The target was a bacterial HEPN domain-containing protein.

Target sequence: MTLPGVQQHASLAAGRWFELSLAEQLGNIGSEYERAWRWKRQGRQDYFEKAFARMLELLDLTLADRRWHNHRLKELTRLREQTCQEFNNEQRPGLSKYFLYFGILARSRA

Starting antibody Fv, with heavy (HC) and light (LC) chains each numbered sequentially: VH: QVQLVQSGAEVKKPGASVKVSCKASGYFFISYSINWMRQAPGQGLEWMGWIRSYNGRATYADKFQGRVTFTLDTSISTAYMELSRLRSDDTAVYYCARSQTQAFQNNNYWGQGTLVTVSS VL: DVVMTQSPLSLPVTLGQPASISCRSSQSLVSSNLPDSLHWYLQKPGQSPQLLIYLVSERASGVPDRFSGSGSGTDFTLKISRVEAEDVGVYYCMQGTHLPFTFGQGTKLEIK

Predicted starting complex, target first:
Amino acid sequence: MTLPGVQQHASLAAGRWFELSLAEQLGNIGSEYERAWRWKRQGRQDYFEKAFARMLELLDLTLADRRWHNHRLKELTRLREQTCQEFNNEQRPGLSKYFLYFGILARSRA
Amino acid sequence: QVQLVQSGAEVKKPGASVKVSCKASGYFFISYSINWMRQAPGQGLEWMGWIRSYNGRATYADKFQGRVTFTLDTSISTAYMELSRLRSDDTAVYYCARSQTQAFQNNNYWGQGTLVTVSS
Amino acid sequence: DVVMTQSPLSLPVTLGQPASISCRSSQSLVSSNLPDSLHWYLQKPGQSPQLLIYLVSERASGVPDRFSGSGSGTDFTLKISRVEAEDVGVYYCMQGTHLPFTFGQGTKLEIK
Repeated sequence: MTLPGVQQHASLAAGRWFELSLAEQLGNIGSEYERAWRWKRQGRQDYFEKAFARMLELLDLTLADRRWHNHRLKELTRLREQTCQEFNNEQRPGLSKYFLYFGILARSRA
Repeated sequence: QVQLVQSGAEVKKPGASVKVSCKASGYFFISYSINWMRQAPGQGLEWMGWIRSYNGRATYADKFQGRVTFTLDTSISTAYMELSRLRSDDTAVYYCARSQTQAFQNNNYWGQGTLVTVSS
Repeated sequence: DVVMTQSPLSLPVTLGQPASISCRSSQSLVSSNLPDSLHWYLQKPGQSPQLLIYLVSERASGVPDRFSGSGSGTDFTLKISRVEAEDVGVYYCMQGTHLPFTFGQGTKLEIK
């Protein structure tokens, strides 16, 4: 049970997540993305795996959000795949600027 | 290129156990889940459950709860399904499949299948 | 368990003609914040199943646009606008909204 079973892994209850704007969702995902890269570079495999798992849980909650089941669905699905590929190839974080933009956007609207 | 390669066919007696392997390649193994399905000869598909590769937590269909165990070896990108107390009606082709996301279990890549025959 | 009922179970079709397969669920697949998780697969003779359509209407990568999906709630349809020889096999719908996930019984498409 993926989304019905994604309970207590995010500090944000699943209901509250679906009230966030896309920018807010992507900003929170970006925070976990940066945390995961930080731990991976430090060789802290246990902390990396926790941050990575949380990042994926949030991203999969965003993919389940019906508001984005339009022209954005394929874009967000591609984002998930690209994010996973970056960590698989141990390349530099190519998505840092992308996630940072949405974090800035979310805070400026608040 | 994403591939899921399963272990070879097995013949078992009733009461035994079988362990089917599913070796993944072409993607970051811990970023996706693995679903397990089976198909009895001449019959349709049946979902057995799934395991999340990033934390090893499994969900089992109630019908198999207590008889099936899903495990992982992340060091070799391999998932396993073990079914115990085999019966003749467990004769089937067993499939592993990977979904595109955990948000919707769409099973966009499948292994080649493993025939398990249970006969006395 | 949610029962997925396919109709017809056997579908002989002349090449180039359209085909339509129905899938009905015993419970609504609608959830307040989740997509209708209804997927379609084709199992060609001697092969593993392959994904055709996910989330009711999204074509999987590499699937020709002659395949389309529609529906909501409890009633779903897969359409093939012009059947080709390579379309022969058994078509399954699957729901991924309610545990356990369940498949329809299959529709065998044959060229007559």

Every structure and binding effect here was computed, and none was measured.

## Variant 1

Taken as a pair, HC Ile30Arg and HC Gln105Phe appeared to favor predicted binding. In CDR-H1, isoleucine had rested on target Phe52, whereas arginine formed a salt bridge with target Glu49. In CDR-H3, glutamine had lacked a steady partner, whereas phenylalanine lay against target Pro4 and Gly5. Nearby, HC Thr101 gained a hydrogen bond to target Asp60. Either the charge pairing or the added packing could have helped, and both mutations were carried forward.

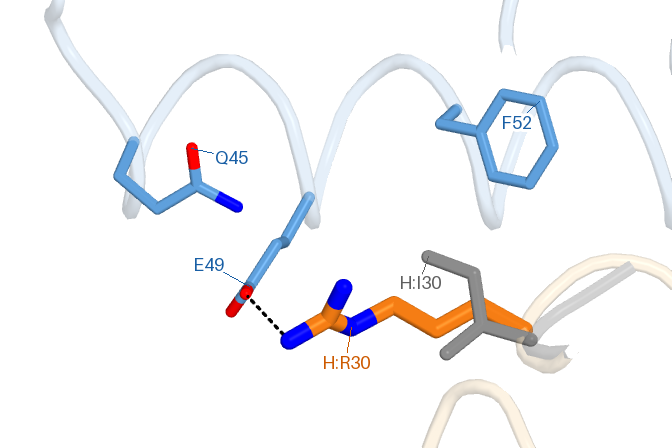
HC Ile30Arg is shown with the old side chain in gray, the new one in orange, and target Gln45, Glu49 and Phe52 in blue. These views use one predicted model apiece and draw its polar contacts as dashes; the discussion ignores those that don't recur across predictions.

## Variant 2

What happened to predicted binding with HC Phe28Ile was that it went down. This CDR-H1 ring had nestled among target Phe48, Phe52, Phe87 and Asn88, and isoleucine reached only the last two. The smaller side chain apparently could not span the aromatic cluster, and phenylalanine stayed.

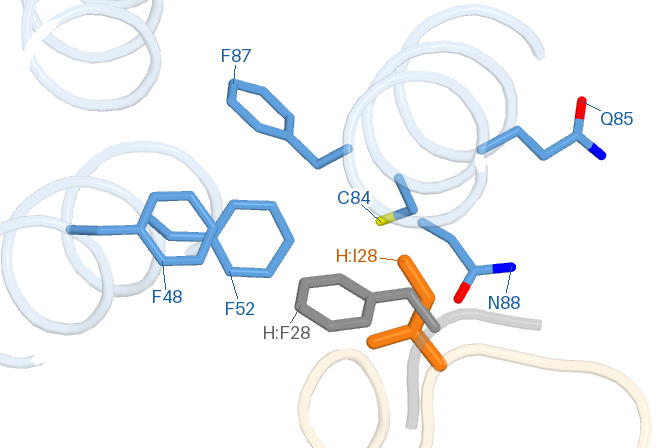
HC Phe28Ile is shown among target Phe48, Phe52, Phe87 and Asn88.

## Variant 3

In the HC Ser31Gly variant, the binder's modelled hold on the target was stronger. Glycine gave up serine's contacts with target Phe52 and Cys84 but preserved the backbone hydrogen bond to target Arg80. Its CDR-H1 neighbors, HC Phe28 and HC Tyr32, now reached target Cys84, so removing the side chain may have let the loop settle closer. This became the best design so far.

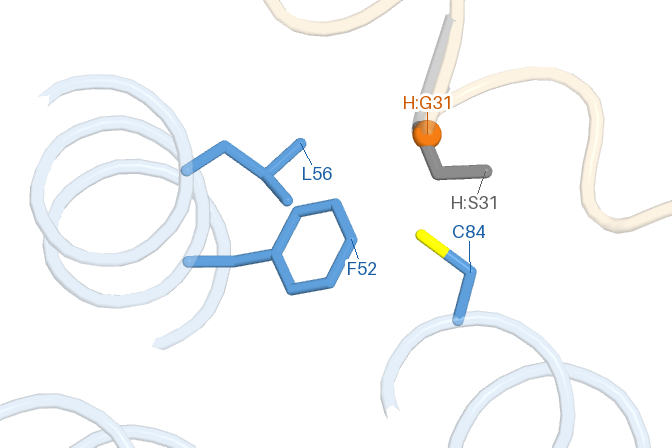
HC Ser31Gly is shown beside target Phe52, Leu56 and Cys84.

## Variant 4

Scoring HC Gly31Ala suggested poorer predicted binding. Alanine retained the backbone bond to target Arg80 and, like serine, touched target Phe52 and Cys84. However, HC Tyr54 lost contact with target Leu56, and HC Phe104 with target Leu73. Even a methyl group here seemed to disturb the fit elsewhere, and glycine was kept.

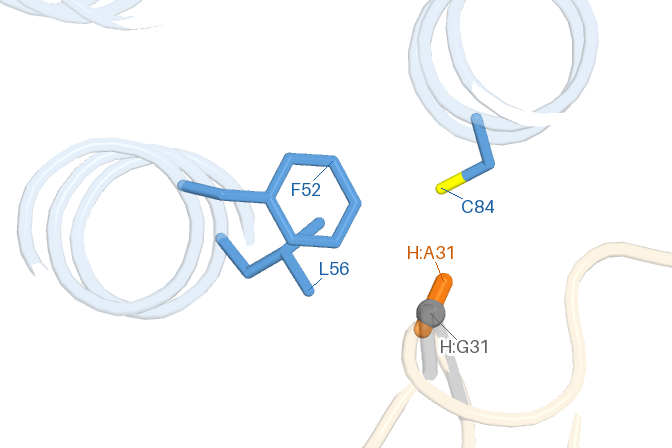
HC Gly31Ala is shown facing target Phe52, Leu56 and Cys84.

## Variant 5

Scoring of HC Thr101Gly placed its predicted binding below the best design so far. This CDR-H3 threonine had hydrogen-bonded to target Asp60 while fitting against Leu63 and Arg80. Glycine merely grazed target Asp60 and Arg80. Losing both the hydroxyl and the small packing surface probably explained the drop, and threonine remained.

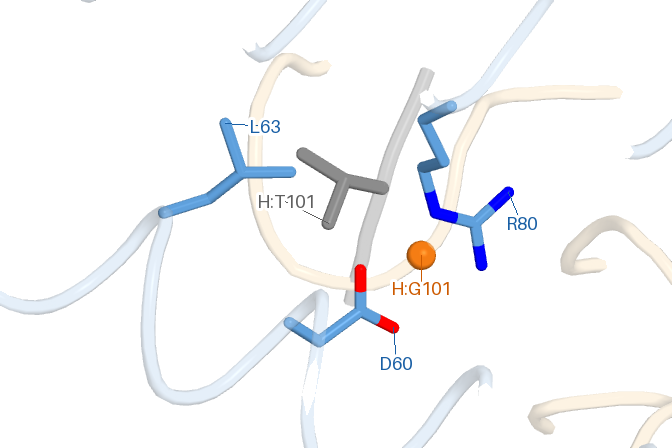
HC Thr101Gly is shown with target Asp60, Leu63 and Arg80.

## Variant 6

Taken together, HC Phe104Leu and LC Leu34Val appeared to disfavor predicted binding. In CDR-H3, phenylalanine had bridged target Leu63 and Leu73, while leucine met only the latter. In CDR-L1, valine lost leucine's contact with target Leu3 and just brushed Ala64. Both mutations reduced hydrophobic packing, so this comparison could not apportion the cost. Neither was kept.

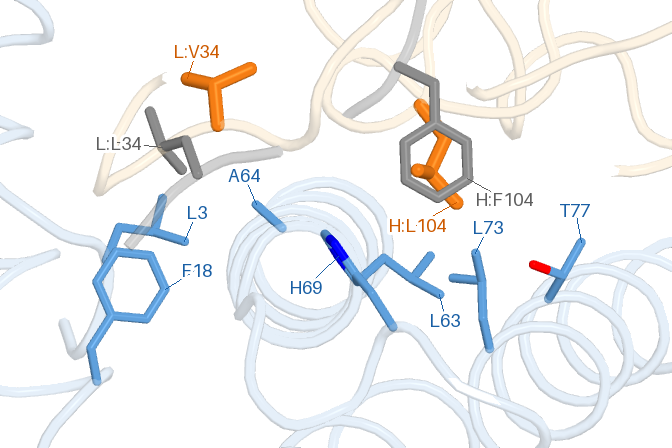
LC Leu34Val and HC Phe104Leu are shown with target Leu3, Leu63, Ala64 and Leu73.

## Variant 7

With HC Ser99Pro, predicted binding went up. Neither residue at this CDR-H3 position made steady contact with the target, so local contacts did not explain the gain. Elsewhere, HC Tyr54 picked up a hydrogen bond to target Glu57. Proline restricts the backbone and may have steadied a useful loop shape. The mutation was carried forward.

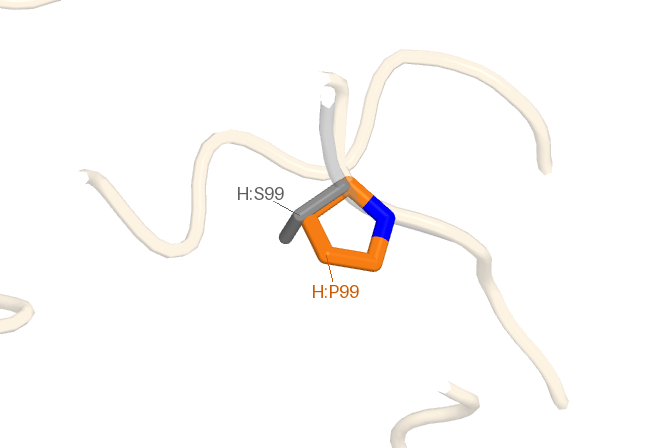
HC Ser99Pro is shown with no target residue close enough to draw.

## Variant 8

In the variant with HC Gly31Trp and LC Pro35Gln, the binder's predicted hold was far weaker. Tryptophan added contacts with target Phe52, Leu56 and Cys84, but the binder shifted, and HC Phe28 lost target Phe48, Phe52 and Phe87. In CDR-L1, glutamine touched target His69 where proline had touched Ala64. Crowding at HC position 31 would fit the serine and alanine results, though the LC mutation may have contributed. Both were dropped.

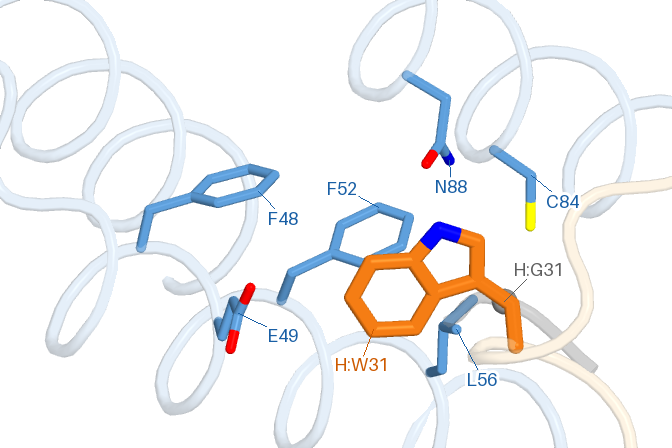
HC Gly31Trp is shown among target Phe48, Phe52, Leu56 and Cys84.

## Variant 9

Scoring HC Phe104Val with LC Asn33Ile suggested much poorer predicted binding. Valine lost the ring's contacts with target Leu63 and Leu73 and found no steady replacement. In CDR-L1, asparagine had leaned on target Phe18, whereas isoleucine only skimmed His69 and Leu73. HC Thr101 also lost its bond to target Asp60. Either mutation could have loosened the fit, and neither was retained.

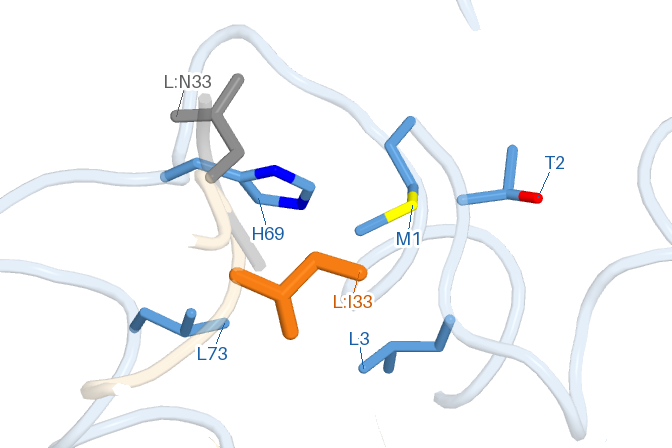
LC Asn33Ile is shown near target Met1, Leu3, His69 and Leu73, with the old binder laid onto the new pose.

## Variant 10

Scoring of HC Phe104Leu alone put its predicted binding far below the best design so far. Where phenylalanine had covered target Leu63 and Leu73, leucine made only glancing contact with Leu63 and His69. The hydrogen bonds from HC Tyr54 to target Glu57 and HC Thr101 to target Asp60 also disappeared. Hydrophobicity apparently was not enough without the ring's reach, and phenylalanine stayed.

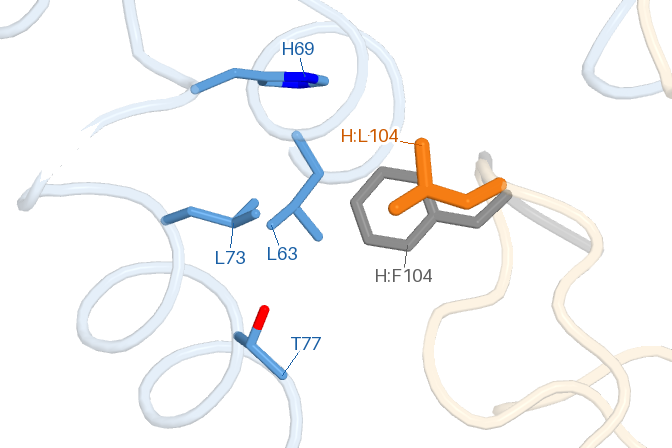
HC Phe104Leu is shown beside target Leu63, His69, Leu73 and Thr77.

## Variant 11

Taken on its own, HC Thr101Met appeared to strongly disfavor predicted binding. Threonine by now hydrogen-bonded to both target Asp60 and Arg80. Methionine, longer and without a hydroxyl, made neither bond and only brushed target Leu63, Leu73 and Thr77. Alongside the glycine result, this pointed to a site suited to a compact polar side chain. Threonine was kept.

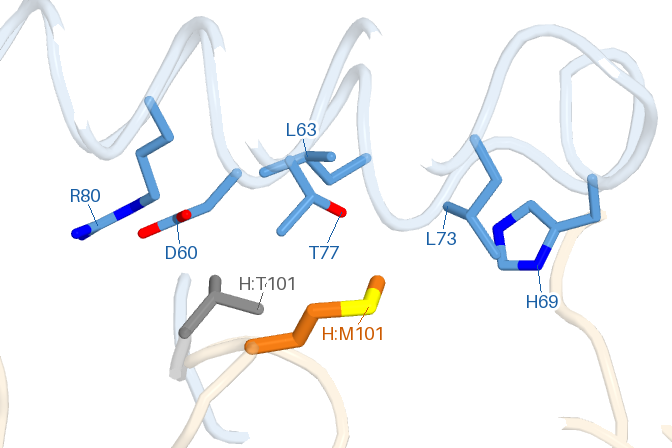
HC Thr101Met is shown with target Asp60, Leu63, Leu73, Thr77 and Arg80.

## Variant 12

What happened to predicted binding with HC Arg30Ala and LC Leu34Ile was that it roughly stayed put. Alanine gave up the salt bridge to target Glu49. Isoleucine kept contact with target Leu3 but lost Met1 and the backbone bond to Arg66. The contacts did not explain this tolerance, which cast doubt on the salt bridge's importance. The pair was not adopted.

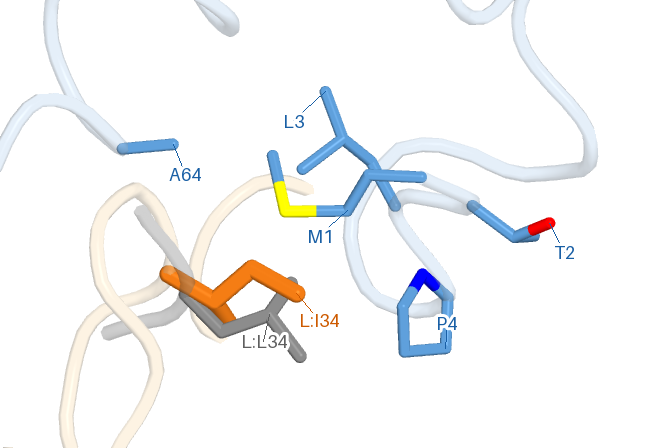
LC Leu34Ile is shown near target Met1, Leu3, Pro4 and Ala64.

## Variant 13

In the LC Leu34Val variant, the binder's computed hold was essentially unchanged. Valine lost target Met1 but preserved the Leu3 contact and the backbone bond to Arg66. The position seemed to accept several branched hydrophobic residues, making HC Phe104Leu the likelier cause of the decline in variant 6. LC Leu34 remained.

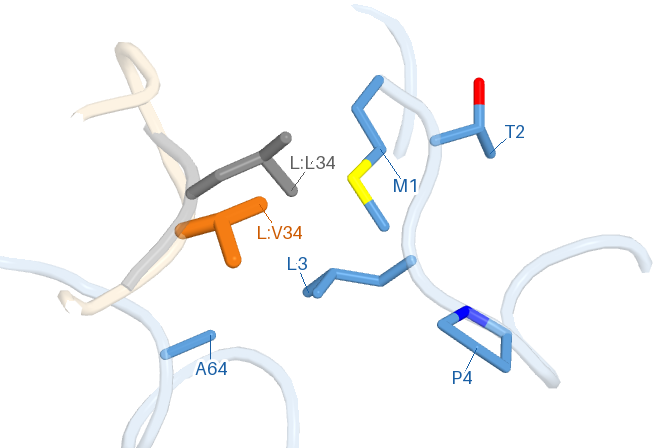
LC Leu34Val is shown beside target Met1, Leu3, Pro4 and Ala64.

## Variant 14

Scoring HC Phe28Trp suggested far poorer predicted binding. Tryptophan still met target Phe52, Cys84, Phe87 and Asn88, but missed Phe48. Farther away, HC Tyr54 and HC Thr101 lost their bonds to target Glu57 and Asp60, respectively. The larger ring may have fitted the cluster awkwardly and unsettled other loops, and it was set aside.

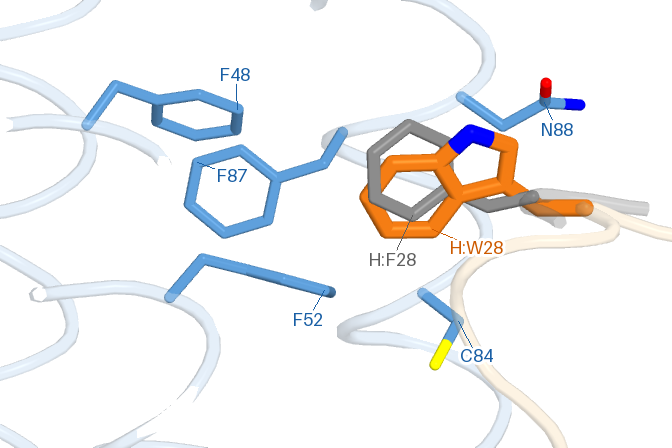
HC Phe28Trp is shown among target Phe48, Phe52, Cys84, Phe87 and Asn88.

## Variant 15

Scoring of HC Ala103Arg placed its expected binding far below the best design so far. This CDR-H3 alanine had tucked against target Asp60, Leu63 and Ala64. Arginine kept only target Ala64 and formed no salt bridge with Asp60, which also lost its bond from HC Thr101. The space was probably too tight for a long side chain, whatever its charge. Alanine stayed.

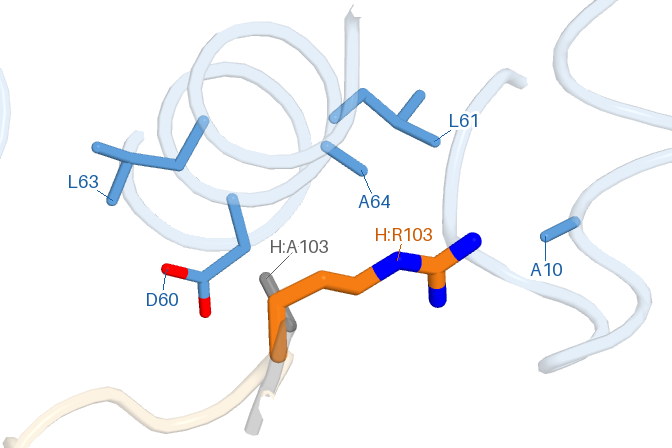
HC Ala103Arg is shown with target Asp60, Leu61, Leu63 and Ala64.

## Variant 16

Taken on its own in the updated background, HC Phe28Ile appeared to disfavor predicted binding again. This time isoleucine retained target Phe52 and added a backbone hydrogen bond to Asn88, but it still missed Phe48. Every replacement here had lost that contact, suggesting that phenylalanine's shape mattered. The mutation was not kept.

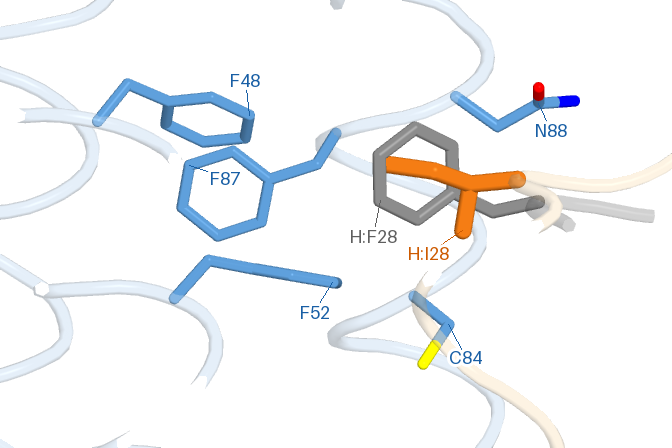
HC Phe28Ile is shown beside target Phe48, Phe52, Cys84, Phe87 and Asn88.

## The final design

The overall best was variant 7, carrying HC Ile30Arg, Ser31Gly, Ser99Pro and Gln105Phe. It was predicted to bind far better than the starting antibody, with a confidently modelled interface.

Final sequence: VH: QVQLVQSGAEVKKPGASVKVSCKASGYFFRGYSINWMRQAPGQGLEWMGWIRSYNGRATYADKFQGRVTFTLDTSISTAYMELSRLRSDDTAVYYCARPQTQAFFNNNYWGQGTLVTVSS VL: DVVMTQSPLSLPVTLGQPASISCRSSQSLVSSNLPDSLHWYLQKPGQSPQLLIYLVSERASGVPDRFSGSGSGTDFTLKISRVEAEDVGVYYCMQGTHLPFTFGQGTKLEIK

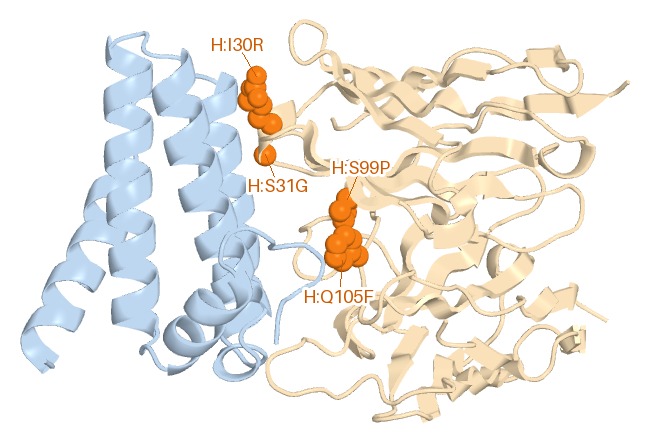
The final complex is shown with the target in pale blue, the binder in pale orange and the mutated side chains as orange spheres.

So what did this target want? The predictions favored phenylalanine at two hydrophobic sites: HC position 28, against target Phe48, Phe52 and Phe87, and HC position 104, across target Leu63 and Leu73. They also favored the compact hydroxyl-bearing HC Thr101, bonding to target Asp60 and Arg80, minimal bulk at HC Gly31 and HC Ala103, and HC Pro99, perhaps for loop shape.

HC Arg30 and HC Phe105 were favored as a pair, though the arginine looked replaceable. LC position 34, beside target Leu3, tolerated leucine, valine and apparently isoleucine. The predictions argued against resizing HC Phe28, shrinking HC Phe104, removing the hydroxyl at HC position 101, or adding bulk at HC positions 31 and 103, even where a larger side chain made more contacts of its own.